Antibody variants against a Methylococcales cupin

A loop tryptophan, with a proline next to it and a leucine nearby, was the most distinctive residue of this site. The target was a quercetin dioxygenase-like cupin family protein from Methylococcales, and the binder was an antibody Fv. Every structure and binding effect described here was computed rather than measured.

Target sequence: MLKIPTTGLITAALSTLFLAGPHTVFAEPKTGFNRTVLLEKKLELPSPSIDTKMIRVEFPPAFKTPWHTHEGPGPRYVVKGTLKVVEGGKTNTYSAGQVFWETGDLMSVENIGDNVAELIIFELAPTK

Starting Fv: VH: QVQLQESGPGLVKPSQTLSLTCSFSGFIISDGKYDFGWIRQPSGKGLEWLAYISYNDDTEYNPSLKSRLTISKDTSKNQVSLKITSVTAADTAVYFCARMGGSYFLYWGQGTLVTVSS VL: DIQMTQSTSSLSASVGDRVTITCRASQRIRSNVAWYQQKPGKAVKLLIYYAQYLQSGVPSRFSGSGSGTDYTLTISSLQQEDFATYFCQQETRFPLTFGQGTKLEIK

Here is the predicted structure of the unmutated complex.
């Protein structure tokens, strides 16, 4: 994954909008349909039946969660802001557009930015 | 240098409430986002985790002691406290407080012995 | 709940020996294990966290390893100050639980 500042996501169906002039710089969209893999993970399922949830979490500035667990592992996507994530002995920082895998083990998350942060959680838990 | 010191009654009679306090030097609770726990050790036995409190006062308790435990924090006194209600001889132990570094206990106090006896 | 078992309660060794202390979890865990040293009259000391990371200030003769259910603490060349009781702890979920301890004694 290289550097991108892009948009095509990125781009802009709406953005476009429309005009001419220096403050409306349309870079030609790189184009059409794009796919980018943000995370790829092999997982042994604990059960033939899995419940899935998508959860939106909003973090006020400076908020730090208690140490807590989740019912199942899964990817998390940072929608906005900057989050410090501690799981076990590992500390990592993630910003908007980044994804990470969470194991379900005890962890803590802190919003280290100045604004509200938003995280989407996808949980893969055994059915019960 | 970070130091923790437990303070307790030494001797408590059965059925009473045991109150313990942990005092800190080398840091101030309100200056950071610190989490704390309490652990105990009966004589000649292993360590038993009792309680957890987060920097924003969320708590977790060892279910084996059920609702007998209360952990609390007083930032104005720079202290963390533990109460255990309805004590019995089984609550005789050395009690430790600790500051957590993750889901592990980074700095421990030296412990305070509490004996539950008639 | 996850039980941690240290099957050896006491271990005798001499200064200079390589010592291995074991700890077994009752179910698979993802290296969420800490190791502690306890000496009479002293505060308990963290040695290892997340199975393998050495806490700041701990001598490099201490190391940790393991995965799944089996975890070890190793002292590569035992020193006089290492005679103590050692505990493992699982860091995976509440309730946090410790092994029963292994006392390391002078042979």
């Amino acid at each position: 994954m290289l550097k991108i500042p892009t948009t095509g996501l990125i781009t802009a169906a709406l953005s476009t909008l429309f005009l001419a002039g220096p403050h409306t710089v349309f870079a030609e969209p790189k184009t059409g349909f794009n796919r980018t893999v943000l995370l790829e993970k092999k997982l042994e399922l604990p059960s033939p039946s899995i419940d899935t949830k998508m959860i939106r979490v909003e973090f006020p500035p400076a908020f730090k969660t208690p140490w807590h667990t989740h019912e199942g592992p899964g990817p998390r996507y940072v929608v906005k802001g900057t989050l410090k994530v501690v799981e076990g002995g590992k500390t990592n920082t993630y910003s908007a557009g980044q994804v990470f895998w969470e194991t379900g083990d005890l962890m803590s998350v802190e919003n280290i930015g100045d604004n509200v942060a938003e995280l989407i959680i996808f949980e893969l838990a055994p059915t019960k | 240098q970070v130091q923790l010191q437990e303070s307790g009654p030494g001797l408590v009679k059965p059925s009473q409430t045991l109150s313990l306090t942990c005092s800190f030097s080398g840091f101030i609770i309100s200056d950071g986002k610190y989490d704390f726990g309490w652990i105990r050790q009966p004589s000649g036995k292993g360590l038993e985790w009792l309680a957890y409190i987060s920097y924003n006062d969320d708590t977790e308790y060892n279910p084996s002691l059920k609702s007998r435990l209360t952990i609390s924090k007083d930032t104005s006194k720079n202290q963390v406290s533990l109460k255990i209600t309805s004590v019995t001889a089984a609550d005789t132990a050395v009690y430790f407080c600790a500051r957590m570094g993750g889901s592990y206990f980074l700095y421990w106090g030296q412990g305070t012995l509490v004996t539950v006896s008639s | 709940d996850i039980q941690m078992t240290q099957s050896t309660s006491s271990l005798s060794a001499s200064v200079g020996d390589r010592v291995t202390i074991t700890c077994r979890a009752s179910q698979r865990i993802r290296s969420n294990v800490a190791w502690y040293q306890q000496k009479p009259g002293k505060a308990v000391k963290l040695l290892i966290y997340y199975a393998q990371y050495l806490q700041s200030g701990v001598p490099s003769r201490f190391s940790g390893s393991g995965s799944g259910t089996d975890y070890t603490l190793t002292i590569s060349s035992l020193q006089q100050e290492d005679f103590a009781t050692y505990f493992c702890q699982q860091e995976t979920r509440f309730p946090l639980t410790f092994g029963q301890g292994t006392k390391l004694e002078i042979k």

HC and LC mark the antibody's heavy and light chains, each numbered sequentially, and residues without a prefix belong to the target. The tryptophan was W67, and its neighbours were P66 and L106. Each variant was built on and compared with the template, meaning the best design up to that point.

1. LC F94I replaced a CDR-L3 phenylalanine that lay against W67 and L106. Predicted binding was much weaker, and the complex could not be modelled with confidence. A short, branched side chain probably could not cover this hydrophobic patch as the flat ring had.

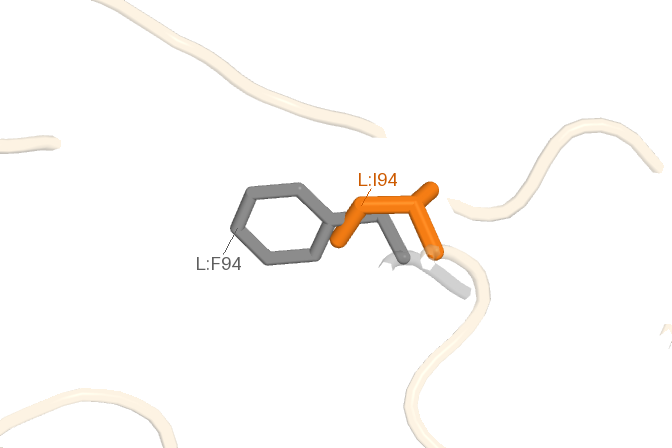
LC F94I is shown without target residues, in the close-up colours of gray for the old side chain, orange for the new and blue for any target residue. Only one of the repeated predictions is pictured each time, with dashes for its possible hydrogen bonds; some don't hold up in repeat predictions, and the text doesn't count them.

2. LC E91R reversed the charge of a CDR-L3 glutamate that only grazed L106. The variant ranked worse and gave no reliable placement on the target. Arginine may have been too long for the space, though the faint original contact offered little explanation.

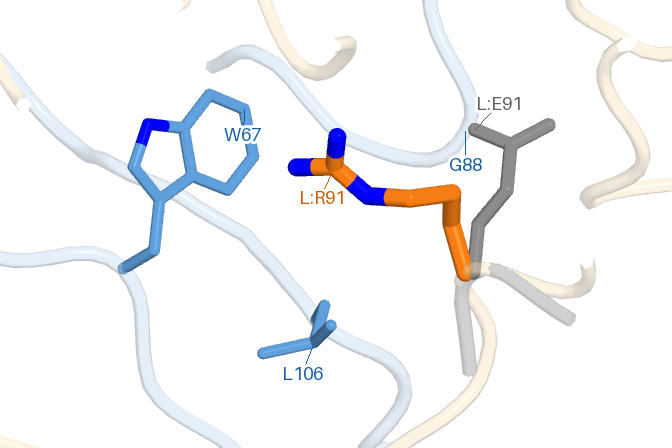
LC E91R is shown with target W67, G88 and L106.

3. HC G102I added a side chain to a CDR-H3 glycine in marginal contact with W67. Predicted binding was greatly reduced, and the binding geometry became uncertain. Isoleucine branches right beside the backbone, which may have crowded the loop or strained its conformation.

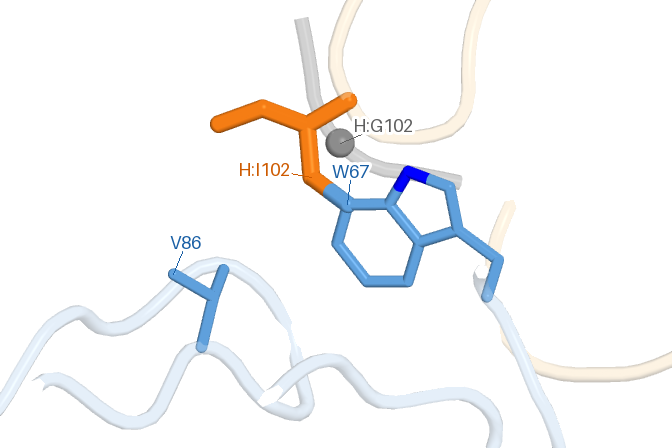
HC G102I is shown with target W67 and V86.

4. LC T92V changed a CDR-L3 threonine that rested on D105 and shared a backbone-to-backbone hydrogen bond with L106. The change was expected to reduce affinity, and no trustworthy complex emerged. Valine has nearly the same shape, so the missing hydroxyl near acidic D105 was the likely cause.

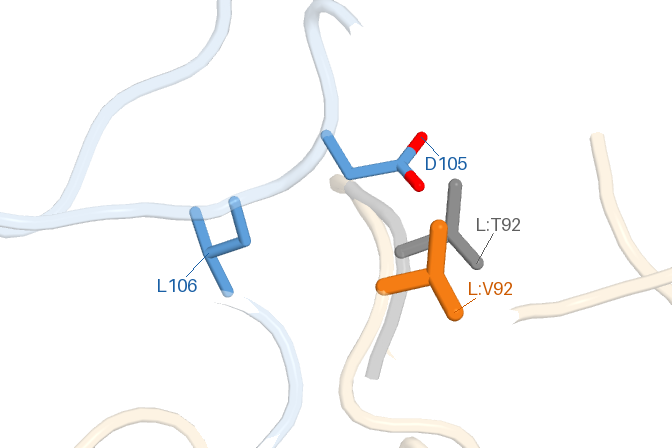
LC T92V is shown with target D105 and L106.

5. LC R30F replaced a CDR-L1 arginine that formed a salt bridge with D105, leaned on T103 and hydrogen-bonded to its backbone. This variant ranked far worse, with no dependable contacts to inspect. Phenylalanine has neither a charge nor a side-chain hydrogen-bond donor, which probably made it a poor partner for this polar loop.

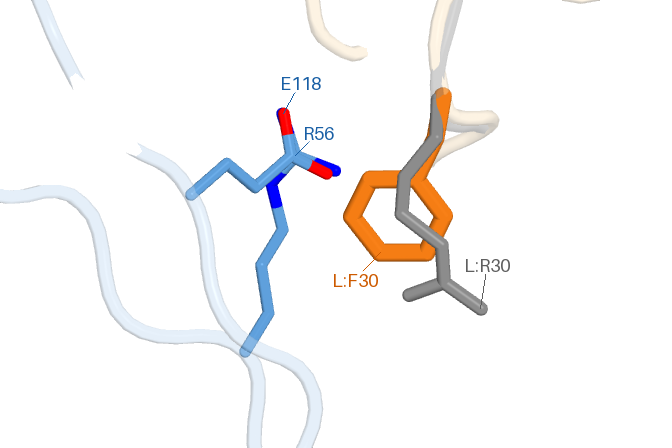
LC R30F is shown with target R56 and E118.

6. LC F94M put a flexible methionine in place of the ring touching W67 and L106. Predicted binding was reduced, though less than with isoleucine, and the docking was uncertain. Methionine's longer reach may have partly made up for the missing aromatic face.

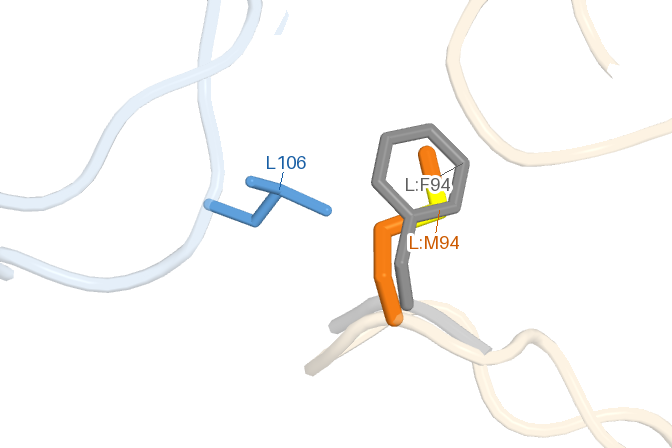
LC F94M is shown with target L106.

7. HC K33F changed a CDR-H1 lysine that lay against A62, K64 and E110. It had formed a salt bridge with E110 and hydrogen bonds to the A62 backbone and, through its own backbone, to K64. Predicted binding was far weaker, and the Fv had no well-defined position. Losing the amine that paired with E110 was a plausible reason.

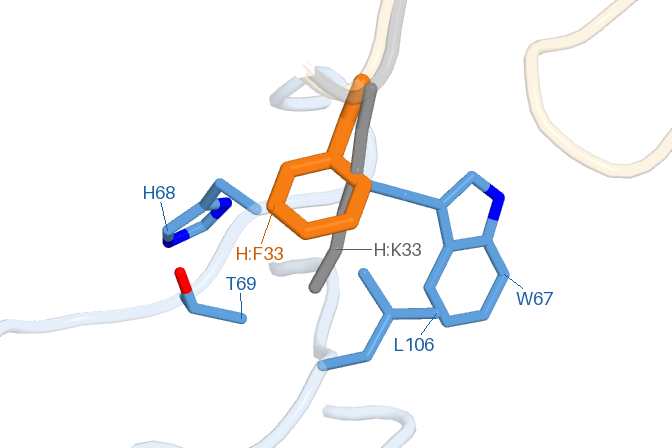
HC K33F is shown with target W67, H68, T69 and L106.

8. LC R93Y replaced a CDR-L3 arginine that merely brushed T69 and L106. The variant ranked much worse and produced no credible bound arrangement. Such light contacts did not explain so large an effect.

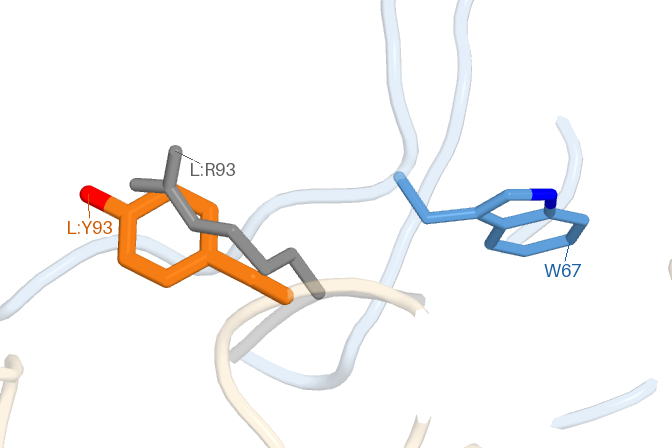
LC R93Y is shown with target W67.

9. LC E91F put an aromatic ring where the glutamate had skimmed L106. It was expected to reduce affinity sharply, and the new contacts could not be assigned reliably. Together with the arginine result, this suggested limited room for large side chains, especially rigid ones.

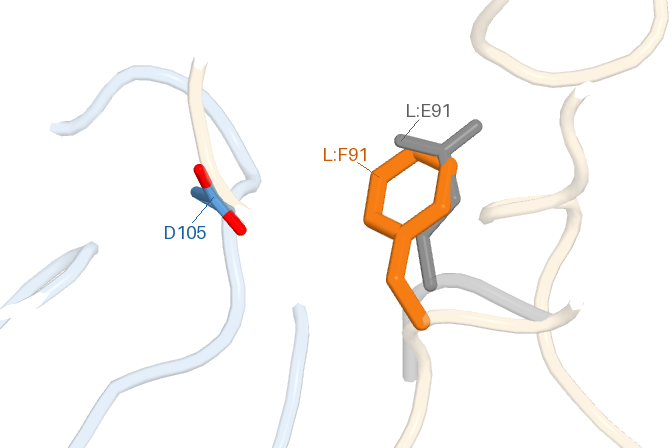
LC E91F is shown with target D105.

10. HC D58Y changed a CDR-H2 aspartate that sat against P66. Predicted binding improved, and this variant became the template. The tyrosine touched the same proline, so the gain probably came from the quality of the contact. Aromatic rings stack well on proline, whereas a carboxylate gains little from a nonpolar neighbour.

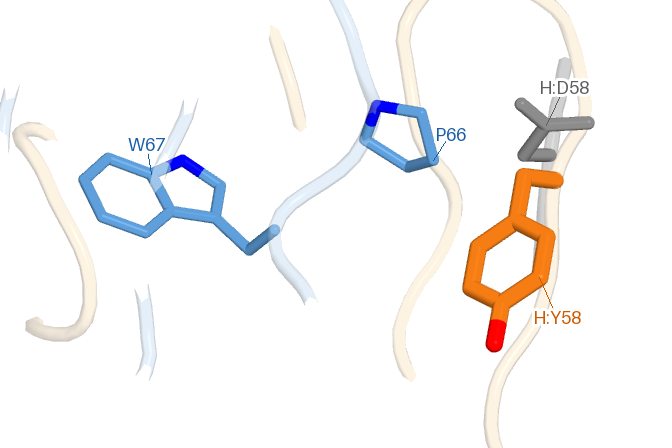
HC D58Y is shown with target P66 and W67.

11. LC E91I placed isoleucine at the position just within reach of L106. Predicted binding was essentially unchanged, so the template kept its glutamate. Isoleucine made the same faint contact. On this template at least, the negative charge appeared dispensable, which fitted size as the difficulty with arginine and phenylalanine.

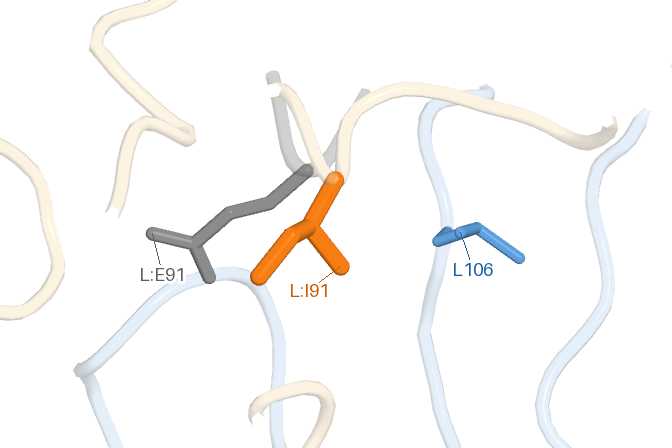
LC E91I is shown with target L106.

12. LC F94V shortened the phenylalanine, which in the current template rested on L106. The variant ranked far worse and could not be placed with confidence. Like isoleucine, valine branches close to the backbone and probably lacked the reach and surface needed here.

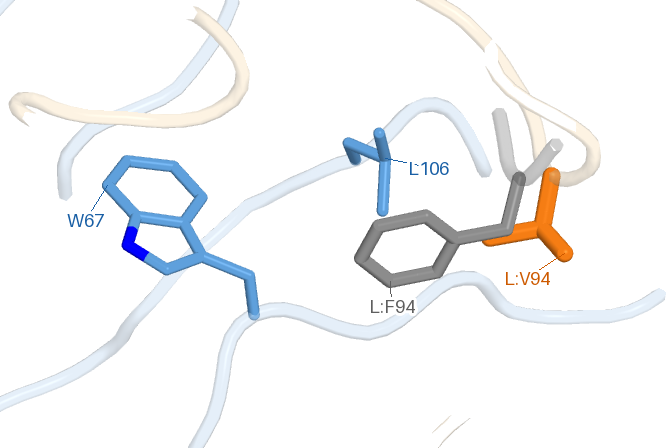
LC F94V is shown with target W67 and L106.

13. HC G102M changed the CDR-H3 glycine, whose backbone now hydrogen-bonded to W67. It ranked about the same and was not carried forward. Methionine lay against W67, V86 and G89, but the hydrogen bond was gone, so gain and loss may have cancelled. Its unbranched chain may have fitted more easily than isoleucine, although the templates also differed.

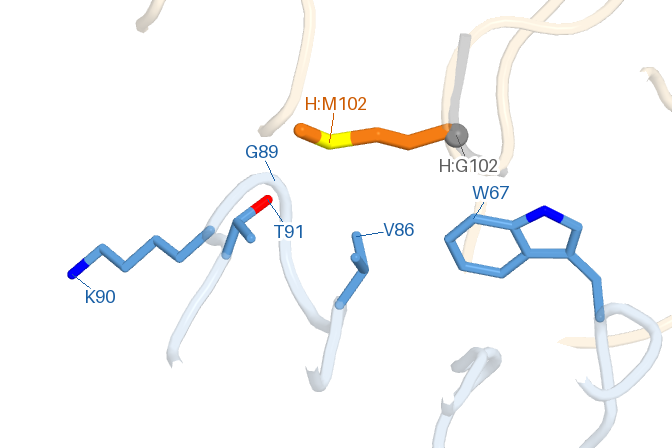
HC G102M is shown with target W67, V86, G89, K90 and T91.

14. LC T92M lengthened the residue that touched D105 and bonded to the L106 backbone. The modelled interface deteriorated. Both local contacts survived, while elsewhere K64 gained a salt bridge with HC D35 and lost its hydrogen bond to the HC K33 backbone. As with valine, a nonpolar side chain probably suited the surroundings of D105 less well.

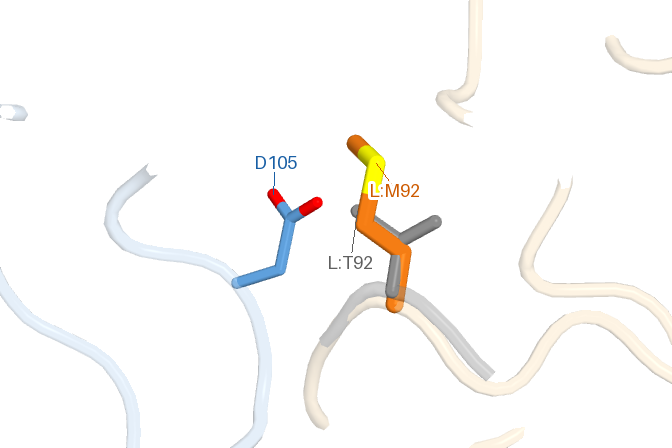
LC T92M is shown with target D105.

15. LC Y53N put a smaller polar residue in place of a CDR-L2 tyrosine that scarcely reached K90. Predicted binding was stronger, and the change joined HC D58Y in the template. Asparagine only grazed G89, but LC R30 regained its hydrogen bond to the T103 backbone, which had lapsed in the previous template. The local contacts did not explain the gain, so it may have been indirect.

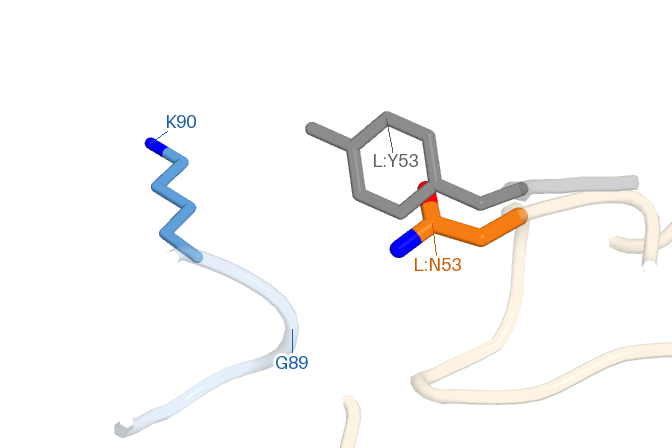
LC Y53N is shown with target G89 and K90.

16. LC T92Y substituted a large ring for the threonine contacting D105 and L106. Predicted binding was much reduced, even though the D105 contact and the backbone bond to L106 both remained. The contacts gave no clear cause, but a hydroxyl on so bulky a side chain apparently could not stand in for compact threonine.

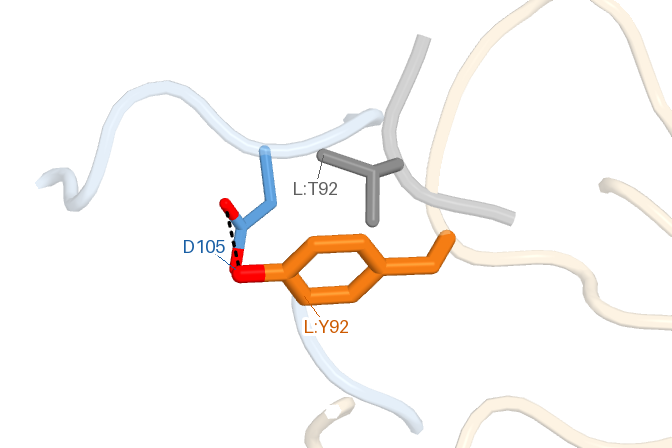
LC T92Y is shown with target D105.

17. HC S103P changed a CDR-H3 serine nestled against W67 and L106. The modelled interface improved, and the change was kept. Proline touched the same residues, and HC D35 recovered the hydrogen bond to W67 seen in the starting design. The nonpolar ring probably matched this patch better and may also have stiffened the loop.

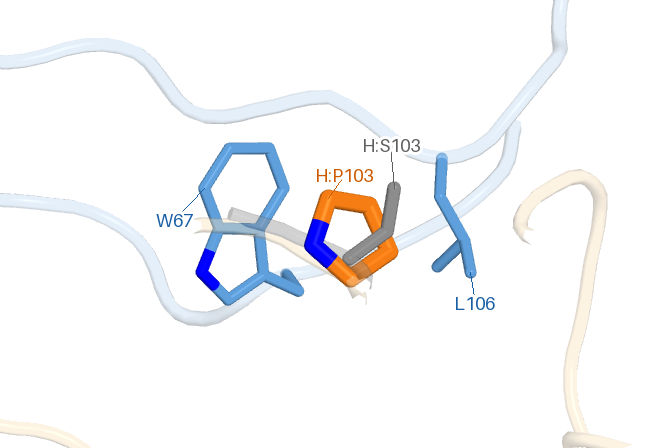
HC S103P is shown with target W67 and L106.

The best design combined HC D58Y, LC Y53N and HC S103P. It ranked far better than the start, and its interface was predicted with confidence.

Final Fv: VH: QVQLQESGPGLVKPSQTLSLTCSFSGFIISDGKYDFGWIRQPSGKGLEWLAYISYNDYTEYNPSLKSRLTISKDTSKNQVSLKITSVTAADTAVYFCARMGGPYFLYWGQGTLVTVSS VL: DIQMTQSTSSLSASVGDRVTITCRASQRIRSNVAWYQQKPGKAVKLLIYYAQNLQSGVPSRFSGSGSGTDYTLTISSLQQEDFATYFCQQETRFPLTFGQGTKLEIK

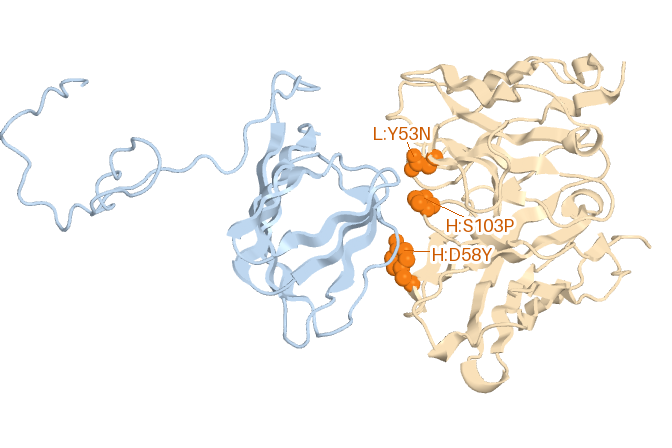
The whole final complex is shown with the target in pale blue, the binder in pale orange and the side chains that differ from the start as orange spheres.

The predictions favored rings against the target's hydrophobic centre: tyrosine at HC 58 on P66, and proline at HC 103 and phenylalanine at LC 94 on W67 and L106. Around that centre they favored polar partners, with HC K33 paired to E110, LC R30 paired to D105 and a small hydroxyl-bearing residue at LC 92. Asparagine was preferred to tyrosine at the peripheral LC 53. Other contacts were present but never varied, including HC D35 and HC Y52 with W67, HC Y55 and HC N56 with the K64 backbone, and LC Y49 and LC Y50 with G89.

The predictions argued against aliphatic replacements at LC 94, large residues at LC 91, bulky or nonpolar ones at LC 92, and isoleucine at HC 102. They also disfavored aromatics in place of HC K33, LC R30 or LC R93. Overall, they favored keeping the charged contacts while giving existing contacts with P66, W67 and L106 a better-matched side chain.